Biochemist: The target is a Desulfuromonadia mRNA interferase toxin of the RelE/StbE family, from a type II toxin-antitoxin system. Its sequence is: MAWKVEISNIAERQIRKLDRPIQKRILDWLDDRIDGCKDPRHFGEPLKGDRAGLWRYRIGPYRILCELQDGRLVVLALNVGHRREIYSRKIKK

The starting binder is a nanobody: QVQLQESGGGLVMTGGSLRLSCAVSGRTSLLKIVAWFRQAPGKEREFVSGMDWNGGSTYSADSVKDRFTISRDKTKNTVYLQMNSLKPEDTAVYYCAADRMQDTSLIYLPDGYEYWGQGTQVTVSS

Where do the two meet?

Structural biologist: Mostly along the target's helices. Glu12, Arg16, Arg20 and Lys24 lie around hydrophobic Ile15 and Leu27, followed by acidic Asp28, Asp31 and Asp32. Strand residues Lys4 to Ile7 and Asp35 in a loop extend the site, which the nanobody meets mainly through CDR1 and CDR3. Numbering runs sequentially along each chain, with no antibody scheme. None of these binders has been made or assayed, so structures and outcomes alike are predictions.

Biochemist: Take Lys32 to Arg in the binder's CDR1. The lysine rests against the target's Glu12 and forms a salt bridge with it.

Structural biologist: The mutant scores level with the starting design, which remains the current lead. Arginine keeps the salt bridge but not the packing, so either positive side chain seems to serve.

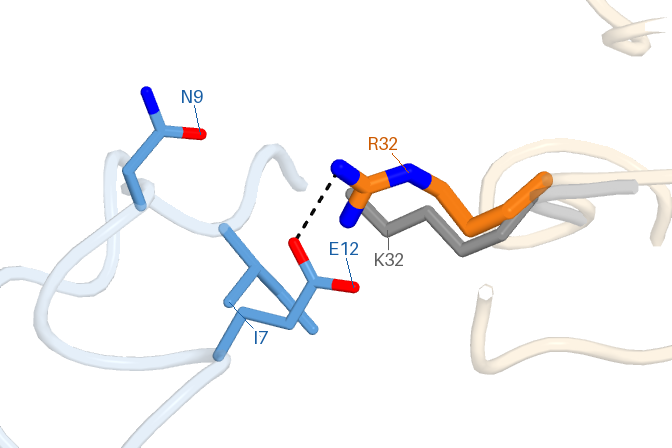
Lys32 to Arg near the target's Ile7, Asn9 and Glu12, with the old side chain gray, the new one orange and target residues blue. Here and below, any dashes link polar atoms that lie close in one sampled model; the description keeps to bonds found in a majority of the models.

Biochemist: What about Gly112 to Arg, in CDR3? The glycine makes no lasting contact with the target.

Structural biologist: That is computed to be favorable, and the mutant becomes the current lead. Arg112 hydrogen-bonds through its backbone to the target's Arg16, despite their matching charges. The binder's Asp99 gains a salt bridge to Arg16 and its Asp103 a backbone hydrogen bond to Glu12, while its Leu30 and Glu114 lose contacts. The benefit may come from a resettled loop, since glycine is unusually flexible.

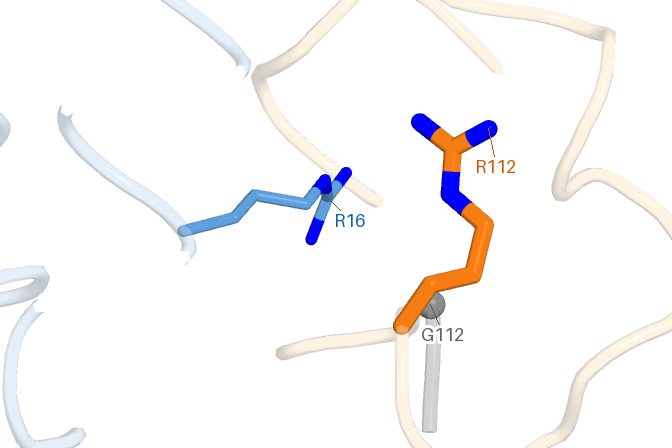
Gly112 to Arg beside the target's Arg16, with the old binder overlaid on the new pose.

Biochemist: Next, Lys32 to Tyr. In the current lead, that lysine only grazes the target's Val5.

Structural biologist: This is a poorer predicted binder, so lysine stays. Tyrosine hydrogen-bonds to Val5's backbone, and CDR3 gains contacts with the target's Ile7, Glu12 and Arg16. Those additions don't explain the decline, though losing a positive charge may matter.

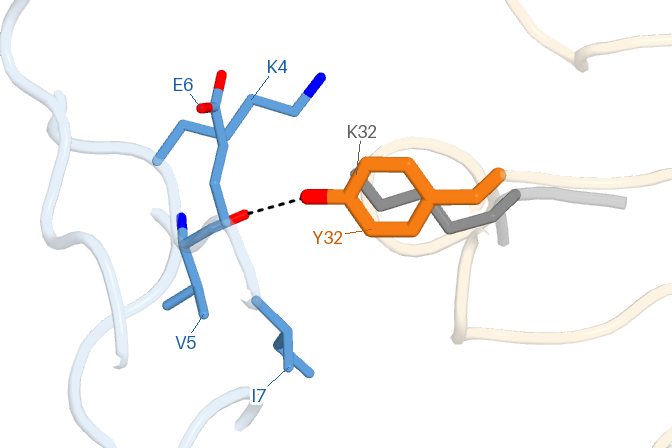
Lys32 to Tyr alongside the target's Lys4, Val5, Glu6 and Ile7.

Biochemist: And Arg27 to Ser, in CDR1? The arginine lies against the target's Asp31, forms a salt bridge with it, and hydrogen-bonds to the backbones of Asp31 and Asp35.

Structural biologist: The swap is computed to be neutral and isn't kept. Serine merely brushes both aspartates. Other contacts come and go, with the binder's Met101 and Gln102 gaining backbone hydrogen bonds to the target's Arg16, which may offset the loss.

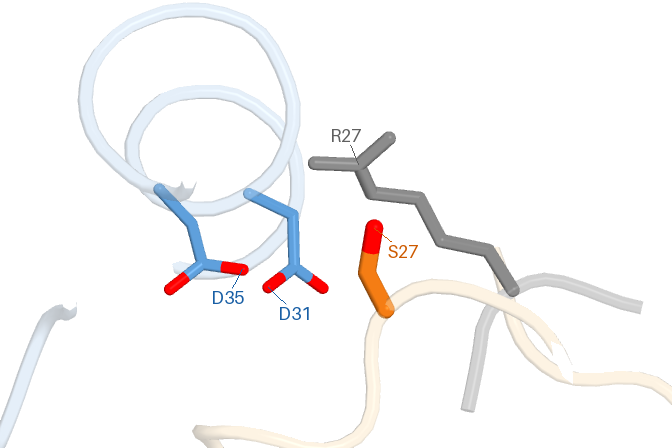
Arg27 to Ser near the target's Asp31 and Asp35.

Biochemist: In CDR3, Arg100 lies across the target's Leu27 and forms salt bridges with Asp28 and Asp31, close to positive Lys24. What does Arg100 to Glu do?

Structural biologist: It is expected to hurt badly, and arginine stays. The mutant can't be placed reliably on the target. Presumably a negative charge facing two aspartates turns attraction into repulsion, outweighing any pull from Lys24.

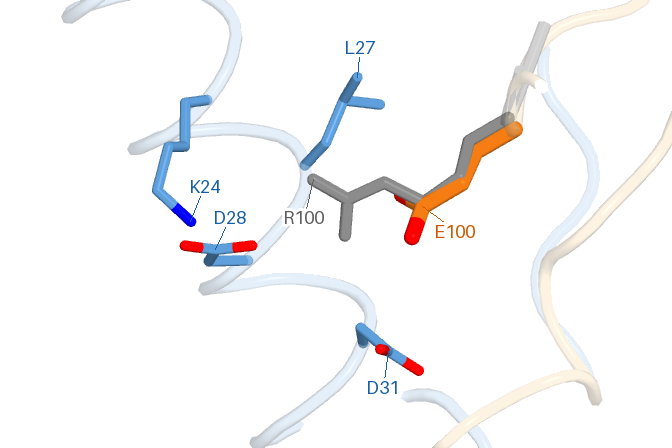
Arg100 to Glu, superimposed on the earlier design's pose, with the target's Lys24, Leu27, Asp28 and Asp31.

Biochemist: How about Asp103 to Glu, also in CDR3? The aspartate's backbone hydrogen-bonds to the target's Glu12, with the two negative charges close together.

Structural biologist: It scores about even with the current lead, which stands. Both the bond and the charge pairing persist, and the binder's Leu106 now touches the target's Arg16. A backbone bond probably cares little about one extra side-chain carbon.

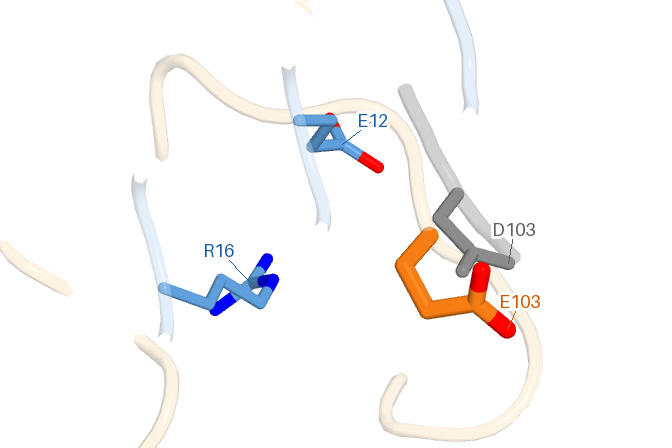
Asp103 to Glu with the target's Glu12 and Arg16.

Biochemist: Its neighbor Gln102 also has a backbone hydrogen bond to the target's Glu12. What happens with Gln102 to Leu?

Structural biologist: We get a better predicted binder, which takes over as the current lead. Leucine itself only skims the target's Arg16. However, the binder's Leu30 regains its packing against Ile7 and Leu27, and its Lys32 regains the Glu12 salt bridge, while the Asp99–Arg16 and Asp103–Glu12 links disappear. I infer an indirect effect, with CDR1 seated better.

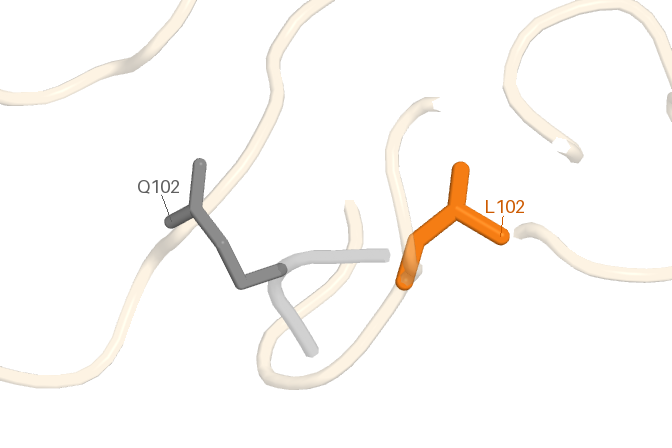
Gln102 to Leu, with the old binder overlaid on the new pose and no target residue near enough to show.

Biochemist: Now Arg112 to Glu. At this stage the arginine makes only glancing contact with the target's Arg20.

Structural biologist: The mutant scores far below the current lead and is dropped. No dependable binding arrangement emerges. The contacts don't explain this, since glutamate might seem a good match for Arg20. Perhaps another acid disturbs an already acidic CDR3.

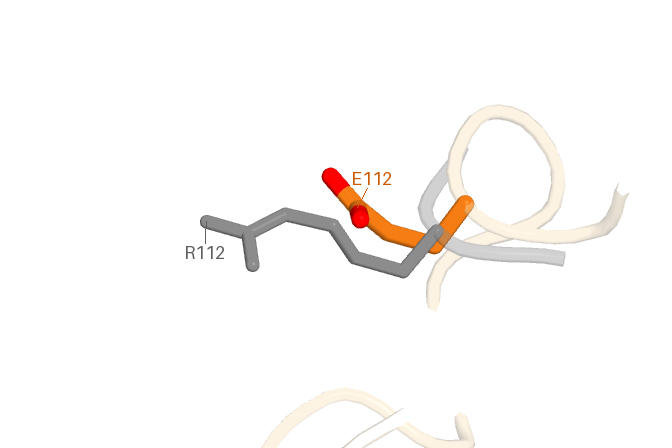
Arg112 to Glu, with no target residue near enough to show.

Biochemist: What about Lys32 to Tyr in this background? The lysine now lies against the target's Glu12 and pairs with its charge, with positive Arg16 nearby.

Structural biologist: It is computed to be unfavorable here too, and is set aside. Tyrosine still touches Glu12 but can't form a salt bridge, and the binder's Asp103 loses one with Arg16. With arginine tolerated earlier, position 32 seems to prefer a positive charge.

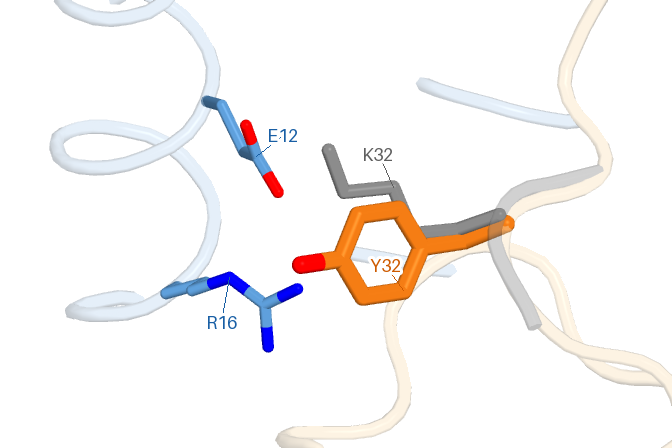
Lys32 to Tyr beside the target's Glu12 and Arg16.

Biochemist: Consider Glu114 to Asp, in CDR3. The glutamate forms a salt bridge with the target's Lys24, close to negative Asp28.

Structural biologist: Little change is predicted, so glutamate remains. The shorter acid pairs with the target's Arg20 instead. The binder's Arg100 gains a hydrogen bond, while its Leu30, Met101 and Asp103 lose contacts. It looks like an even trade on a surface offering more than one positive partner.

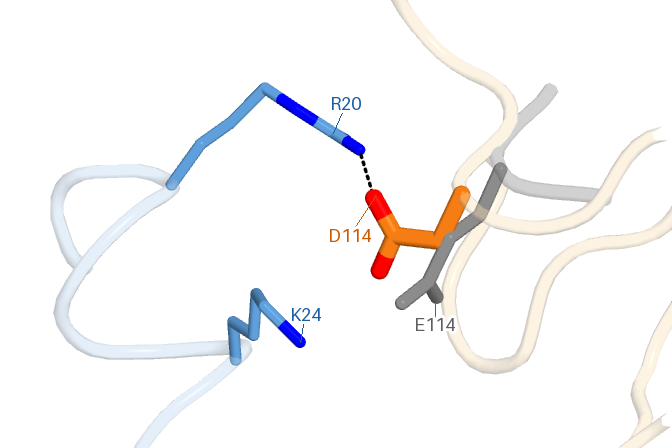
Glu114 to Asp near the target's Arg20 and Lys24.

Biochemist: And Asp103 to Glu, now that the aspartate has a salt bridge to the target's Arg16?

Structural biologist: It is expected to neither help nor hurt, and isn't carried forward. Glutamate keeps the bridge and also leans on Arg16. Either acid apparently has enough reach.

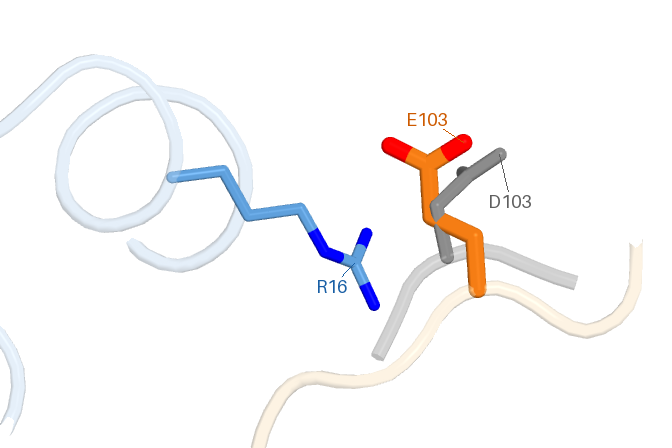
Asp103 to Glu next to the target's Arg16.

Biochemist: In CDR1, Ser29 hydrogen-bonds to the target's Asp35. How does Ser29 to Gln fare?

Structural biologist: It scores above the current lead and replaces it. Glutamine nestles against the target's Lys4, Val5 and Asp35 and hydrogen-bonds to Val5's backbone, although the binder's Leu30 loses touch with the target's Leu27. The longer side chain probably helps by reaching the strand, where its amide can pair with the main chain.

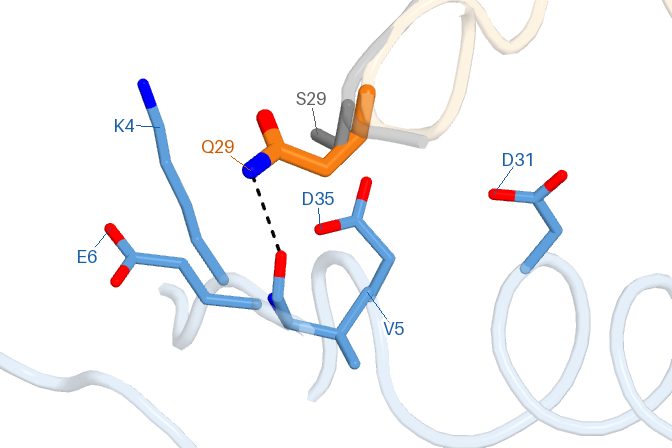
Ser29 to Gln among the target's Lys4, Val5, Glu6, Asp31 and Asp35.

Biochemist: Then Leu102 to Asp. The leucine has just a light contact with the target's Arg16.

Structural biologist: That mutant is a much poorer predicted binder, so leucine stays. Aspartate makes a backbone hydrogen bond to the target's Glu12, but the binder's Lys32 loses its hold on Glu12, and its Met101 loses a backbone bond to Arg16. An acid near Glu12 may be disruptive. Glutamine made the same kind of bond and also trailed leucine, so that bond seems a poor guide.

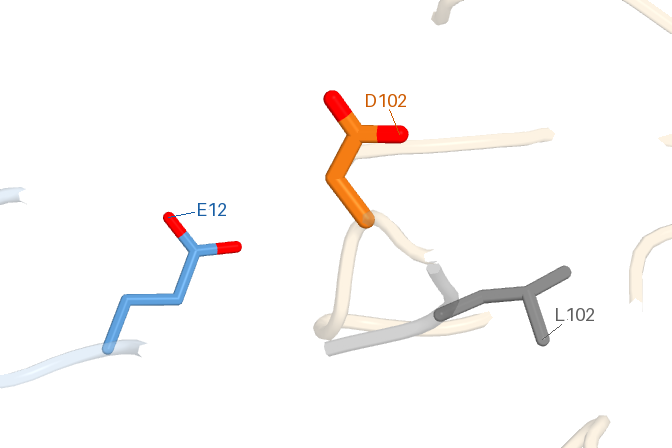
Leu102 to Asp near the target's Glu12.

Biochemist: Met101 in CDR3 touches the target's Glu12, Ile15, Arg16 and Leu27, and its backbone hydrogen-bonds to Arg16. What about Met101 to Val?

Structural biologist: The swap is expected to help, making this mutant the current lead. Valine sits against the target's Arg16 and Gln23, and the binder's Leu102 now supplies a backbone bond to Arg16. Touching fewer residues doesn't itself explain the gain. Possibly the compact, branched side chain steadies the loop better than flexible methionine.

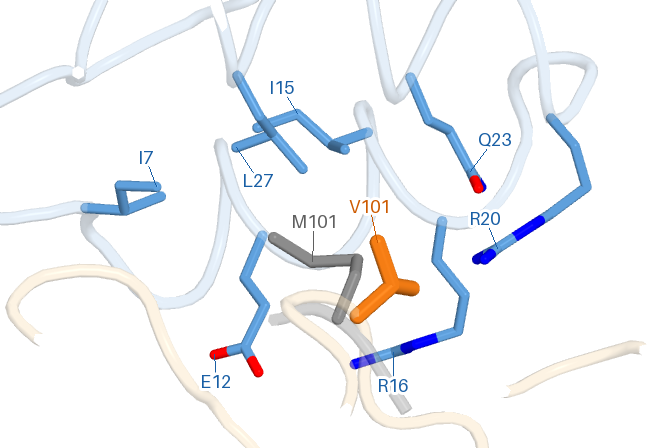
Met101 to Val amid the target's Ile7, Glu12, Ile15, Arg16, Arg20, Gln23 and Leu27.

Biochemist: Now Arg100 to Leu. The arginine still pairs with the target's Asp28 and Asp31, near Lys24, and both covers Leu27 and hydrogen-bonds to its backbone.

Structural biologist: This is computed to be strongly unfavorable, and is not kept. The prediction gives no trustworthy complex. Leucine could in principle cover Leu27, but offers no charge or side-chain hydrogen bond, so hydrophobic contact alone appears insufficient.

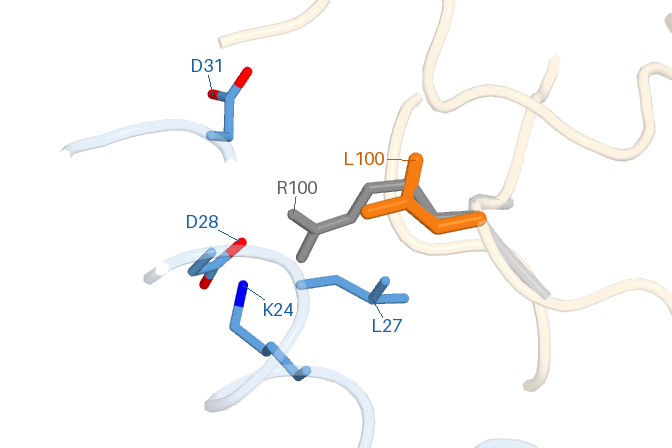
Arg100 to Leu with the target's Lys24, Leu27, Asp28 and Asp31.

Biochemist: And Arg100 to Glu in the current lead, starting from those same contacts?

Structural biologist: Again it scores far below, with no reliable placement, and arginine is retained. The intervening swaps evidently don't make up for putting an acid opposite the target's Asp28 and Asp31.

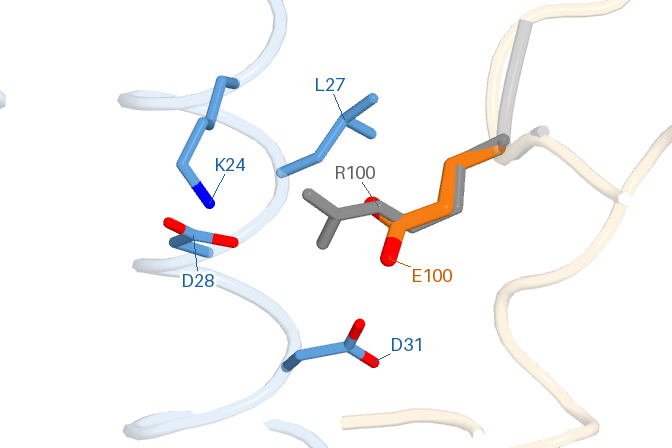
Arg100 to Glu, overlaid on the earlier design's pose, near the target's Lys24, Leu27, Asp28 and Asp31.

Biochemist: What of Arg27 to Trp? The arginine now hydrogen-bonds to the backbone of the target's Asp31 and forms a salt bridge with Asp32.

Structural biologist: It is expected to hurt, so the current lead holds. Tryptophan finds no stable contact. The binder's Thr28 and Leu30 gain contacts, but its Gln29 loses the bond to Val5 and its Lys32 comes away from Glu12. Since serine was tolerated earlier, bulk unsettling CDR1 is a likelier cause than lost charge alone.

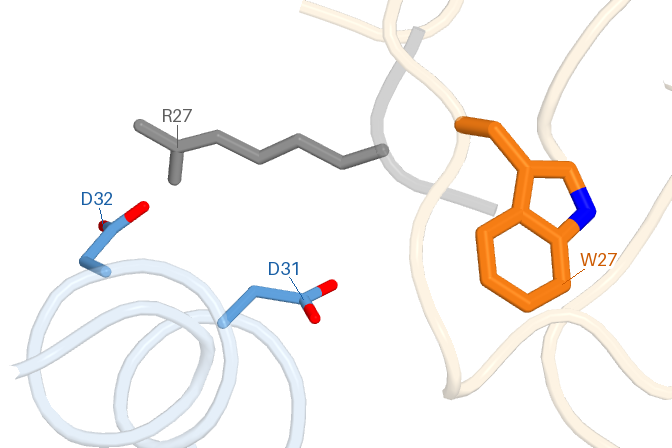
Arg27 to Trp near the target's Asp31 and Asp32.

Biochemist: And Arg100 to Ser, replacing the side chain that spans the target's Leu27, Asp28 and Asp31?

Structural biologist: The result is a far poorer predicted binder, with no credible position on the target, and it is discarded. Serine is polar but short and uncharged. Like leucine and glutamate, it can't pair with the aspartates, which probably accounts for their shared outcome.

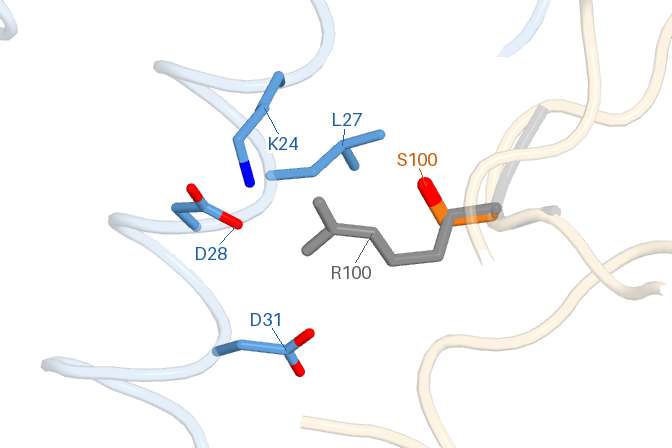
Arg100 to Ser, superimposed on the earlier design's pose, with the target's Lys24, Leu27, Asp28 and Asp31.

Biochemist: Which design comes out best overall?

Structural biologist: The one combining Gly112 to Arg, Gln102 to Leu, Ser29 to Gln and Met101 to Val. It scores far above the start, and its interface is predicted with confidence. Its sequence is: QVQLQESGGGLVMTGGSLRLSCAVSGRTQLLKIVAWFRQAPGKEREFVSGMDWNGGSTYSADSVKDRFTISRDKTKNTVYLQMNSLKPEDTAVYYCAADRVLDTSLIYLPDRYEYWGQGTQVTVSS

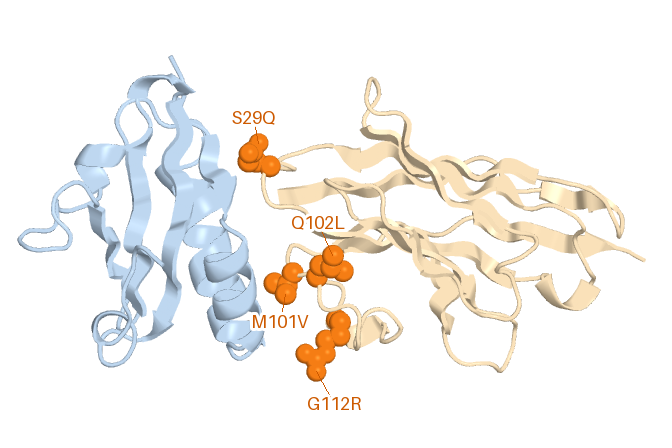
The whole final complex, with the target pale blue, the binder pale orange and side chains that differ from the start as orange spheres.

Biochemist: So what does this target want from a binder?

Structural biologist: Above all, the predictions favor arginine at binder position 100, lying over the target's Leu27 and pairing with Asp28 and Asp31. In CDR1 they favor glutamine at 29, reaching Val5's backbone, and a positive residue at 32, near Glu12. In CDR3 they favor valine at 101 and leucine at 102, beside Arg16, and arginine at 112, though its role looks indirect.

Either acid serves at 103 and 114, facing the target's positive side chains. The binder's Leu30 covers Val5 and Ile7, and its Asp99 pairs with Arg20, though neither was varied. The predictions argue against bulky aromatics at 27 and 32, acids at 102 and 112, and giving up the positive charge at 100.